Side-chain edits to a minibinder against 5-formyltetrahydrofolate cyclo-ligase

The target was 5-formyltetrahydrofolate cyclo-ligase from Lactobacillaceae.

Target sequence: MQTKSELRIQQKAALARENLMKRKREEKQLYALLFQTPEWQSADSIAVTLSMEFELNTSPIIIKAWEKNKRVLAPKIINHKMIFVEIDSNTRYQTGMLNIKEPLIDNYQAVEQLDLVIVPGLAFTVSGKRLGFGAGYYDRFLEHYAGPTISVALSTQLLDDLPTENHDQTVQRILYAK

Starting binder, 72 residues: SPGRFSPREQERYLIQALILLDRVSQAIHRYGLGSPEARRAIARLERFLQALAKVDPEWVRGLRAFLAGFVR

Predicted structure:
């Protein structure tokens, strides 16, 4: 089995080559699956990333959450740790390290109850294993988060198996495109 | 005119950039975002991208956008 570093490089390259029309078709399928889950329907607050162009587009997830009167929280790095801060339609964004977009919020509220965390990754298995991006922010956050977790996997991101270590965190539900 | 790198060169340089990016992520994981190790890894990646941009700046602009968001 490849190392995690080798697989991360391979998966990032695969995402770079992905056919845009195929990805958009799979996104529509994945949004429908997500919105039908009890975790989504019962959640009053959702943590979700601000996707980059190579990722599944999270804007429709954010818009749907607001349409359903759910609070949306996006990640921000503060004091070298990832936290989630609430965003709304008026939120402005700044470019952080390596052009990563994050909310420009100077006066954020204390960390609150998160009813659902949508967890990103480079690859997933149907059993809930996840290959992260390598910096460990979500693994550290998930060590202390006890609520529901869902990942939405493009077909490029779904693997039969992947290497894991004891401190790696699994995702409770993997939704995947067919 | 734009597009000075061939498709074969683009593939080679993408893979090298991803290797350097993975070293950034690993340094952040092991030593923290503000660590000297992470700063050195970021500087190494940035020097590589700057060298490529002297030859094909438009392709590198796209590469930079692609690499953004993988540091997590």
């Amino acid at each position: 089995m490849q190392t995690k570093s080798e697989l991360r490089i391979q998966q990032k390259a695969a995402l770079a080559r992905e056919n845009l029309m195929k990805r958009k078709r799979e996104e529509k399928q994945l949004y429908a699956l997500l919105f039908q889950t009890p975790e989504w329907q019962s959640a009053d607050s959702i943590a979700v990333t601000l996707s980059m162009e190579f990722e599944l587009n999270t804007s429709p997830i954010i818009i749907k959450a607001w349409e359903k009167n759910k609070r949306v929280l996006a990640p921000k790095i503060i004091n070298h740790k990832m936290i989630f801060v609430e965003i709304d339609s008026n939120t402005r964004y700044q470019t952080g390290m390596l052009n990563i977009k994050e909310p420009l919020i100077d006066n954020y509220q204390a960390v609150e109850q998160l009813d659902l965390v949508i967890v990103p990754g480079l690859a997933f298995t149907v059993s809930g294993k996840r290959l992260g991006f390598g910096a460990g922010y979500y693994d550290r956050f998930l060590e202390h988060y006890a609520g529901p977790t869902i990942s939405v996997a493009l077909s490029t991101q779904l693997l039969d198996d992947l290497p894991t270590e004891n401190h790696d965190q699994t995702v409770q539900r993997i939704l995947y495109a067919k | 005119s734009p597009g000075r790198f061939s498709p074969r060169e683009q593939e080679r340089y993408l893979i090298q950039a991803l290797i350097l990016l993975d070293r950034v992520s690993q340094a952040i994981h092991r030593y923290g975002l503000g660590s000297p190790e992470a700063r050195r890894a970021i500087a190494r990646l940035e020097r590589f991208l700057q060298a490529l941009a002297k030859v094909d700046p438009e392709w590198v602009r796209g590469l930079r956008a692609f690499l953004a968001g993988f540091v997590r």

Every structure and binding outcome here was computed, and none was measured in an experiment.

The binder's L45→V/R72→L variant showed no real predicted gain or loss against the template, meaning the best design so far. In the binder's C-terminal loop, R72 had formed a salt bridge with target E55, packed against target F133 and made a backbone hydrogen bond with target A135. L72 traded these for packing on target I77 and Y137, while V45 in helix 2 only grazed target L98. Binder S25 also gained a hydrogen bond to the target F133 backbone. The new contacts may have offset the losses, but neither edit was kept.

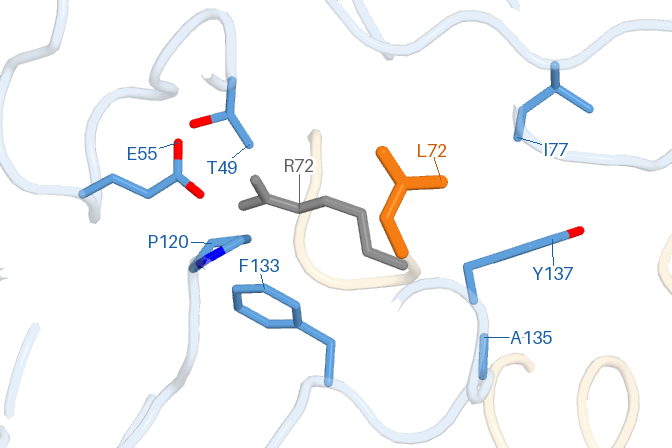
R72→L near target E55, I77, F133 and Y137, with the old side chain gray, the new one orange and target residues blue. Here and below, any dashes link polar atoms that lie close in one sampled model; the text goes by what most predictions agree on, which may be fewer bonds.

Checked in silico, I28→W looked like a large downgrade. The helix 1 isoleucine had rested against target A135 and Y137, and with tryptophan the binder could not be placed reliably. The indole was probably too bulky for that spot.

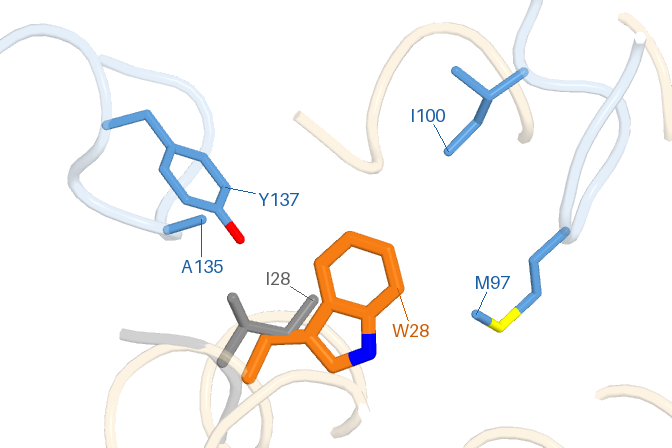
I28→W with target M97, I100, A135 and Y137.

The E11→S/L33→Y variant was predicted to bind less tightly than the template. Serine in helix 1 gave up the salt bridge to target R17 and hardly reached it. Loop residue Y33 kept leucine's contacts with target H80 and M97. Elsewhere, binder V71 lost target L98, and binder S25 gained its bond to the target F133 backbone. The missing charge pair was a plausible cause, though the edits were not separated.

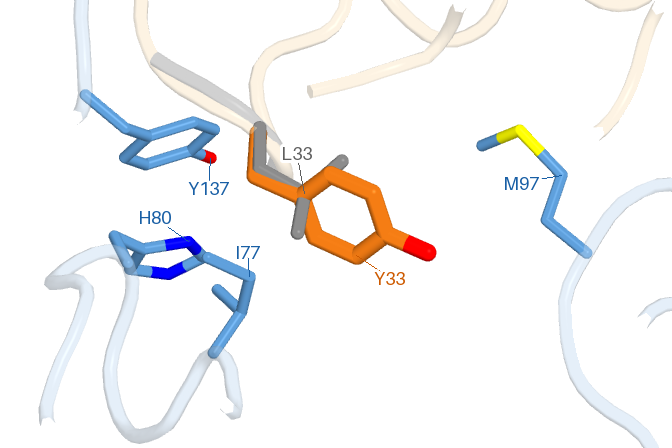
L33→Y beside target H80 and M97.

F70→V/R72→W was a large regression in modelled binding, with no dependable bound arrangement. In the binder's tail, F70 had nestled among target K12, F54, L122 and F133. Valine offered much less reach there, and tryptophan could not replace arginine's charge pairing with target E55. Either edit could have been responsible.

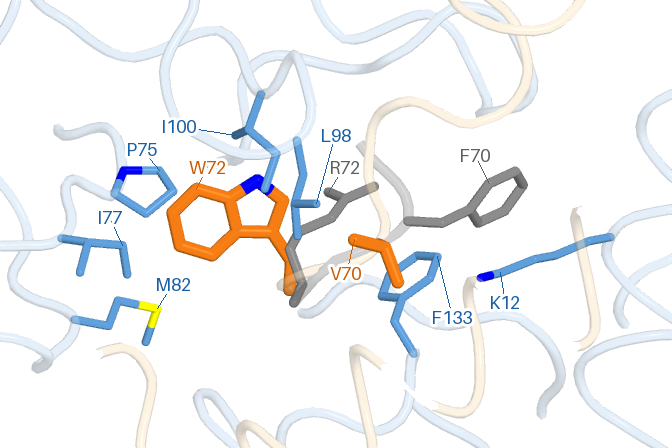
F70→V/R72→W with target K12, I77, I100 and F133.

The binder with L21→R/V71→L fell far short of the template in the predictions. L21 in helix 1 had only brushed target K12, and V71 in the tail had leaned on target L98. No trustworthy complex emerged, so repulsion between the new arginine and that lysine, or crowding by the longer leucine, remained guesses.

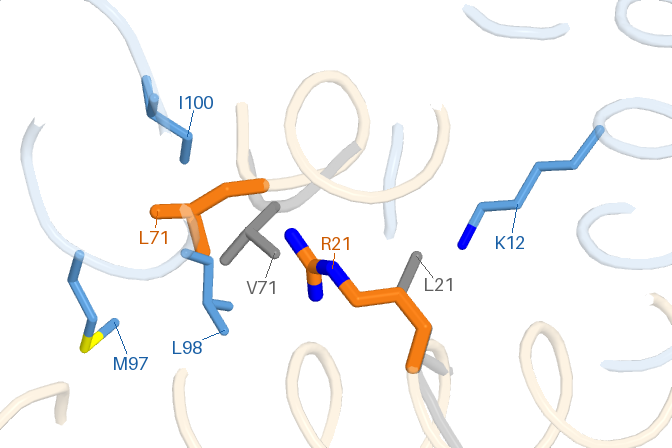
L21→R/V71→L with target K12 and L98.

The R72→H variant was compared with the template, and its predicted binding was judged worse. Histidine still touched target F133 but lost the salt bridge to target E55 and the backbone bond to target A135, although binder S25 again bonded to the target F133 backbone. Apparently this shorter, mostly neutral residue surrendered arginine's polar contacts without finding the alternative packing that leucine had.

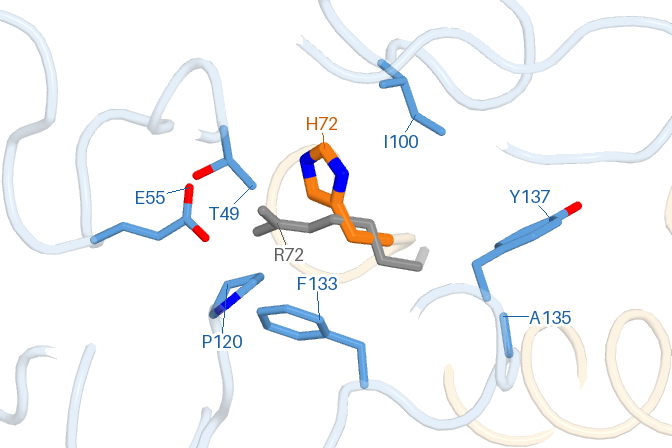
R72→H with target E55, F133 and A135.

The F70→Y variant was one to drop, with weaker predicted binding. Tyrosine kept the packing on target K12, F54, L122 and F133 and added a backbone hydrogen bond to that lysine, and the bond from binder S25 appeared again. The contacts did not explain the loss, though placing a hydroxyl in a largely nonpolar patch may have been costly.

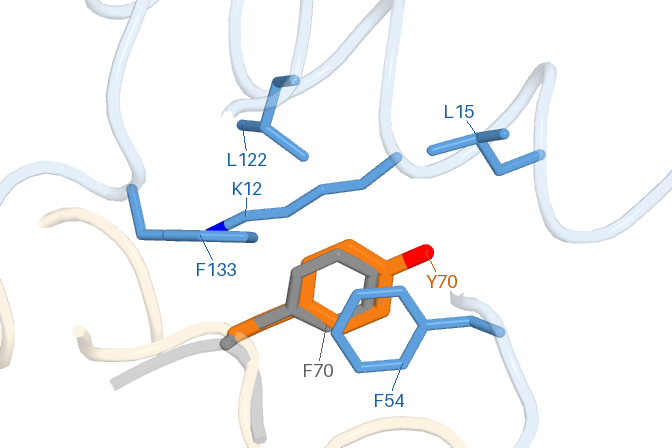
F70→Y among target K12, F54, L122 and F133.

In silico, D22→E/H29→R looked like an upgrade, and it became the template. In helix 1, D22 had hydrogen-bonded and packed with target S5 and formed a salt bridge with target R8. Glutamate, one methylene longer, kept all that and added packing on target R8 and I9 and a salt bridge to target K12. R29 stayed against target A135, but lost histidine's hydrogen bond to target R140 and sat near the like charge of target K4. Binder Q26 gained a bond to the target G134 backbone. Glutamate's reach seemed to suit this basic target helix, but the gain belonged to the pair.

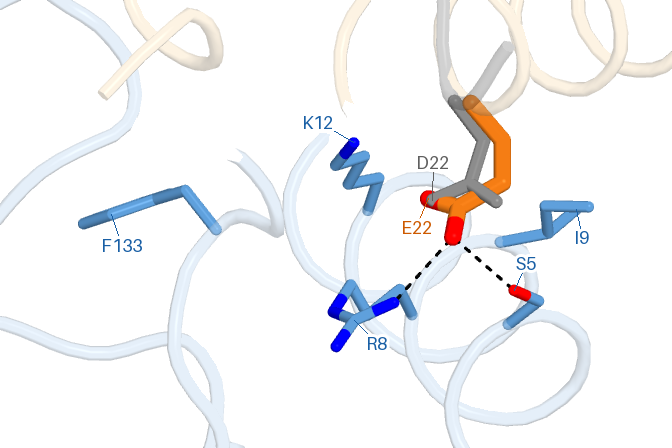
D22→E facing target S5, R8, I9 and K12.

Taken alone, F70→M was predicted to bind more tightly than the template, and it was carried forward. Methionine kept the packing on target K12 and F54, let go of target L122 and F133, and made a backbone hydrogen bond to the lysine. Binder F66 in helix 3 also picked up target L15. Tyrosine had made the same backbone bond and fared worse, so a flexible, nonpolar side chain settling more easily was the likelier explanation.

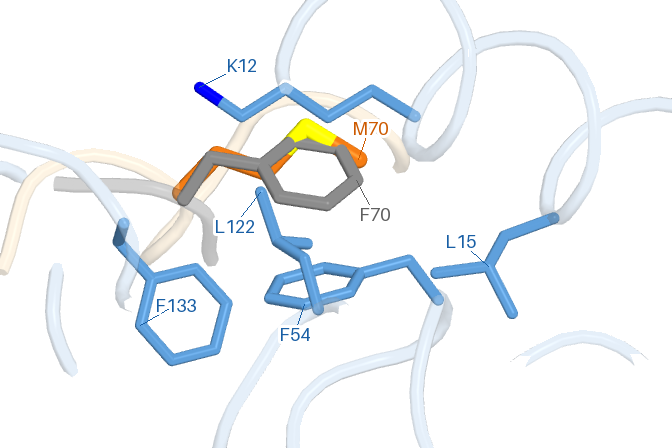
F70→M with target K12, L15, F54, L122 and F133.

E11→F/R29→K brought essentially no change in computed binding, and the template stayed. F11 replaced the salt bridge to target R17 with packing on the same residue. K29 kept target A135 and paired with target E165, but lay close to the positive charges of target K4 and R8. These trades may have roughly cancelled.

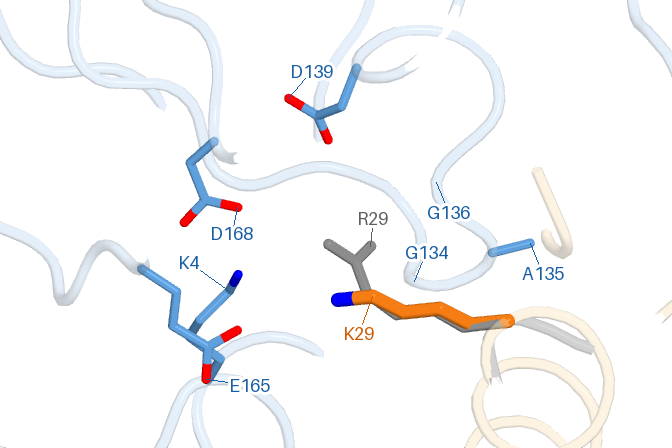
R29→K with target K4, A135 and E165.

The binder with L18→F/R29→F underperformed the template in the predictions. F18 in helix 1 added target I9 to leucine's contacts with target K12 and A13, and F29 still lay on target A135. However, binder Q26 lost its bond to target G134, binder L33 lost target L98, and binder F66 lost target L15. One or both rings may have nudged the binder out of position.

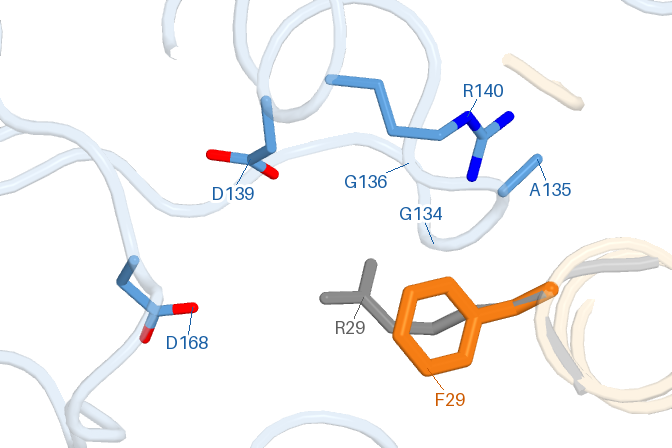
R29→F near target G134, A135 and R140.

Set against the template, R23→E/S25→A was judged better in predicted binding, and both helix 1 edits were kept. Position 23 had no persistent target contact before or after. A25 sat on target G134 as serine had, and binder I28 gained packing on target L98. Alanine favors helices and may have suited the close approach to glycine, while glutamate may have eased long-range repulsion from the target's basic residues. Neither idea was tested alone.

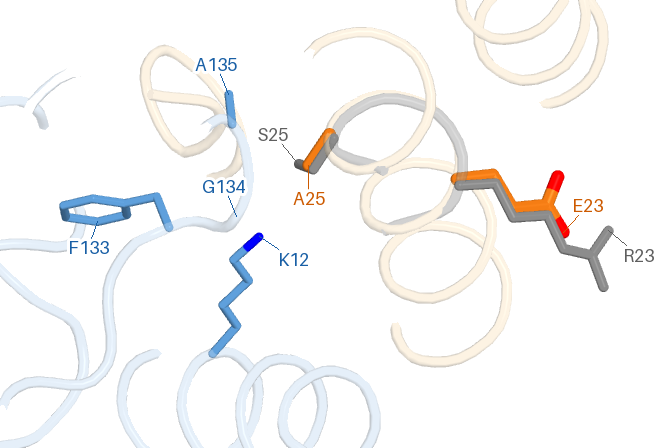
R23→E/S25→A with target F133, G134 and A135.

The I15→D/G69→W variant was a drop, predicted to bind far worse. I15 in helix 1 had skimmed target A13 and R17, while loop residue G69 lay just within reach of target M52, F54, L98, N99 and I100. The variant had no convincing placement. Tryptophan probably lacked room where glycine had fitted, and aspartate may also have weakened the helix.

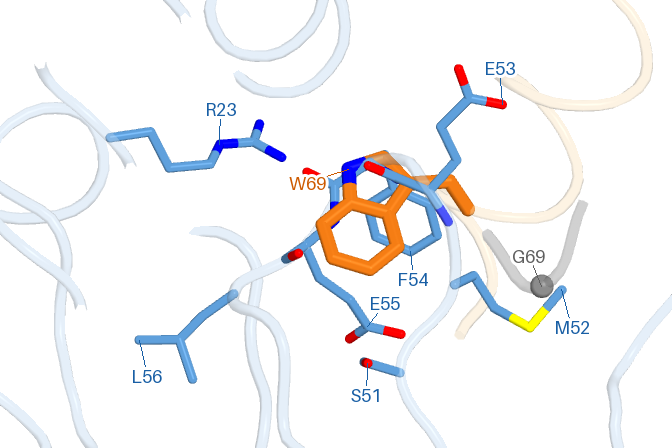
G69→W, laid onto the earlier design's pose, near target M52, E53, F54 and E55.

Checked computationally, L33→K looked like a downgrade. Leucine had packed against target H80, M97 and L98, whereas lysine made a backbone hydrogen bond to target H80 and a hydrogen bond to target N99. Binder V24 and L45 gained contact with target L98 and binder R72 with target I100, but binder I28 lost target L98 and binder M70 lost its bond to target K12. Polar bonds seemed a poor substitute for nonpolar packing at this loop.

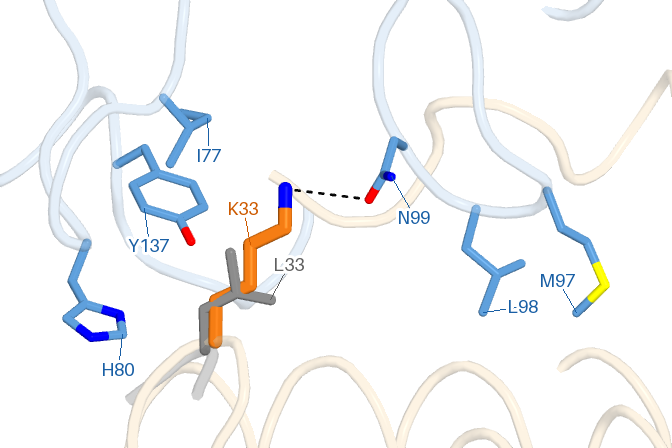
L33→K with target H80, M97, L98 and N99.

The A25→G/R72→N variant was expected to bind far less tightly than the template. Without alanine's methyl, position 25 scarcely met target G134 and A135. N72 touched only target I100, giving up arginine's hold on target E55, F133, A135 and G136. Binder Q26 switched its hydrogen bond from target G134 to target S5, and binder R29 lost the salt bridge it had by then formed with target E165. Both edits withdrew contacts from the same target loop, which may explain the size of the loss.

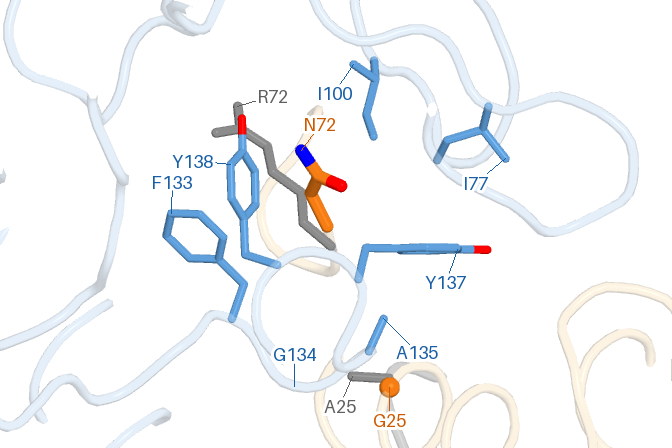
A25→G/R72→N with target I100, F133, G134 and A135.

E22→K/V24→M was a steep regression in predicted binding. E22 had held target S5, R8 and I9, while V24 in helix 1 only lightly met target L98. The binder now docked differently, with K22 against target W66 and M24 making no lasting contact. Reversing the charge opposite target R8 plausibly disfavored the original arrangement, though methionine's share was unknown.

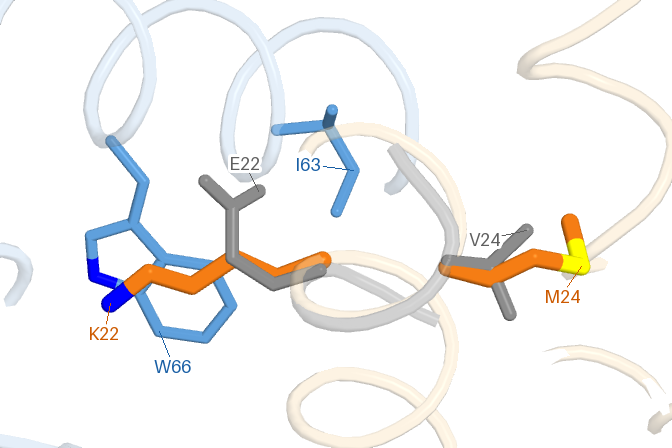
E22→K/V24→M, with the old binder laid onto the new pose, near target I63 and W66.

The binder with E22→L/Q26→L trailed the template by a wide margin in the predictions and could not be docked with confidence. Leucines could supply neither glutamate's polar bonds to target S5 and R8 nor glutamine's bond to the target G134 backbone. This part of helix 1 seemed to need polar groups at one or both positions.

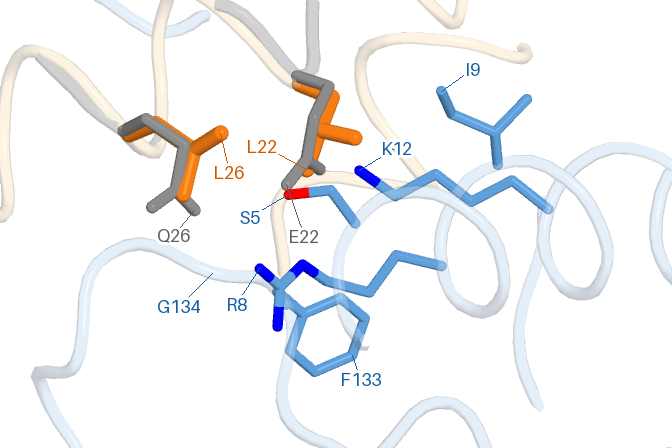
E22→L/Q26→L, laid onto the earlier design's pose, with target S5, R8, I9 and G134.

The E11→D/M70→L variant was weighed against the template, and its predicted binding was judged about equivalent, so it was not kept. Aspartate preserved the salt bridge to target R17. Leucine reproduced methionine's contacts with target K12 and F54 and added target F133. Binder R72 gained target I100, while binder Q26 lost its bond to target G134 and binder I28 lost target L98 and Y137. Both conservative edits appeared tolerable, at least together.

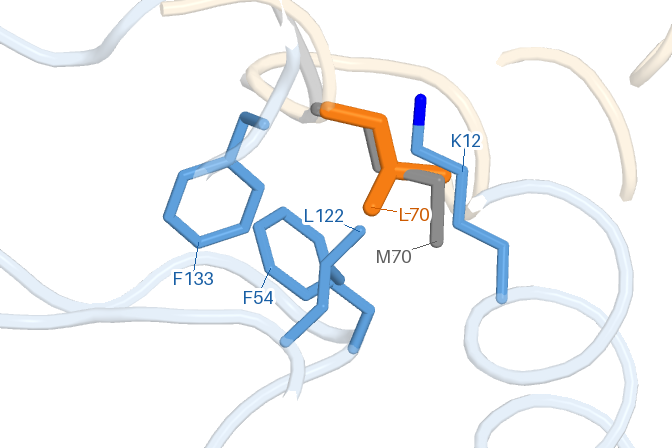
M70→L with target K12, F54 and F133.

The best design overall carried D22→E/R23→E/S25→A/H29→R/F70→M. It was predicted to bind far better than the start, with a confidently modelled interface.

Final sequence: SPGRFSPREQERYLIQALILLEEVAQAIRRYGLGSPEARRAIARLERFLQALAKVDPEWVRGLRAFLAGMVR

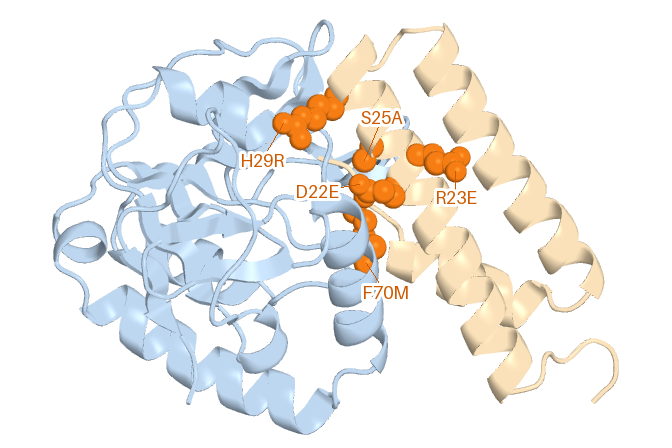
The whole final complex, with the target pale blue, the binder pale orange and side chains that differ from the start as orange spheres.

Against this target, the predictions favored a binder whose helix 1 presented glutamate at 22 to target S5, R8 and I9, and leucine at 18 to target K12 and A13. Along target G134 to Y137, they favored a small alanine at 25, a hydrogen-bonding glutamine at 26 and a medium-sized hydrophobe at 28. A long basic residue at 29 could reach target E165, and an acid at 11 paired with target R17, although phenylalanine there was tolerated in a double edit. Leucine at 33 suited target H80, M97 and L98.

Toward the binder's C-terminus, the favored design kept F66 on target L15, A16 and F54, and V71 on target L98. Position 70 did best with an aliphatic side chain, methionine or possibly leucine, against target K12 and F54. Arginine at 72 linked target E55 to the target's F133 to G136 loop, and only a variant with leucine there held level. The predictions argued against tryptophan at 28, lysine at 33, tyrosine at 70 and histidine at 72. Less certainly, because those edits came in pairs, they also argued against removing the acid at 22, putting a positive charge at 21 or adding bulk at 69.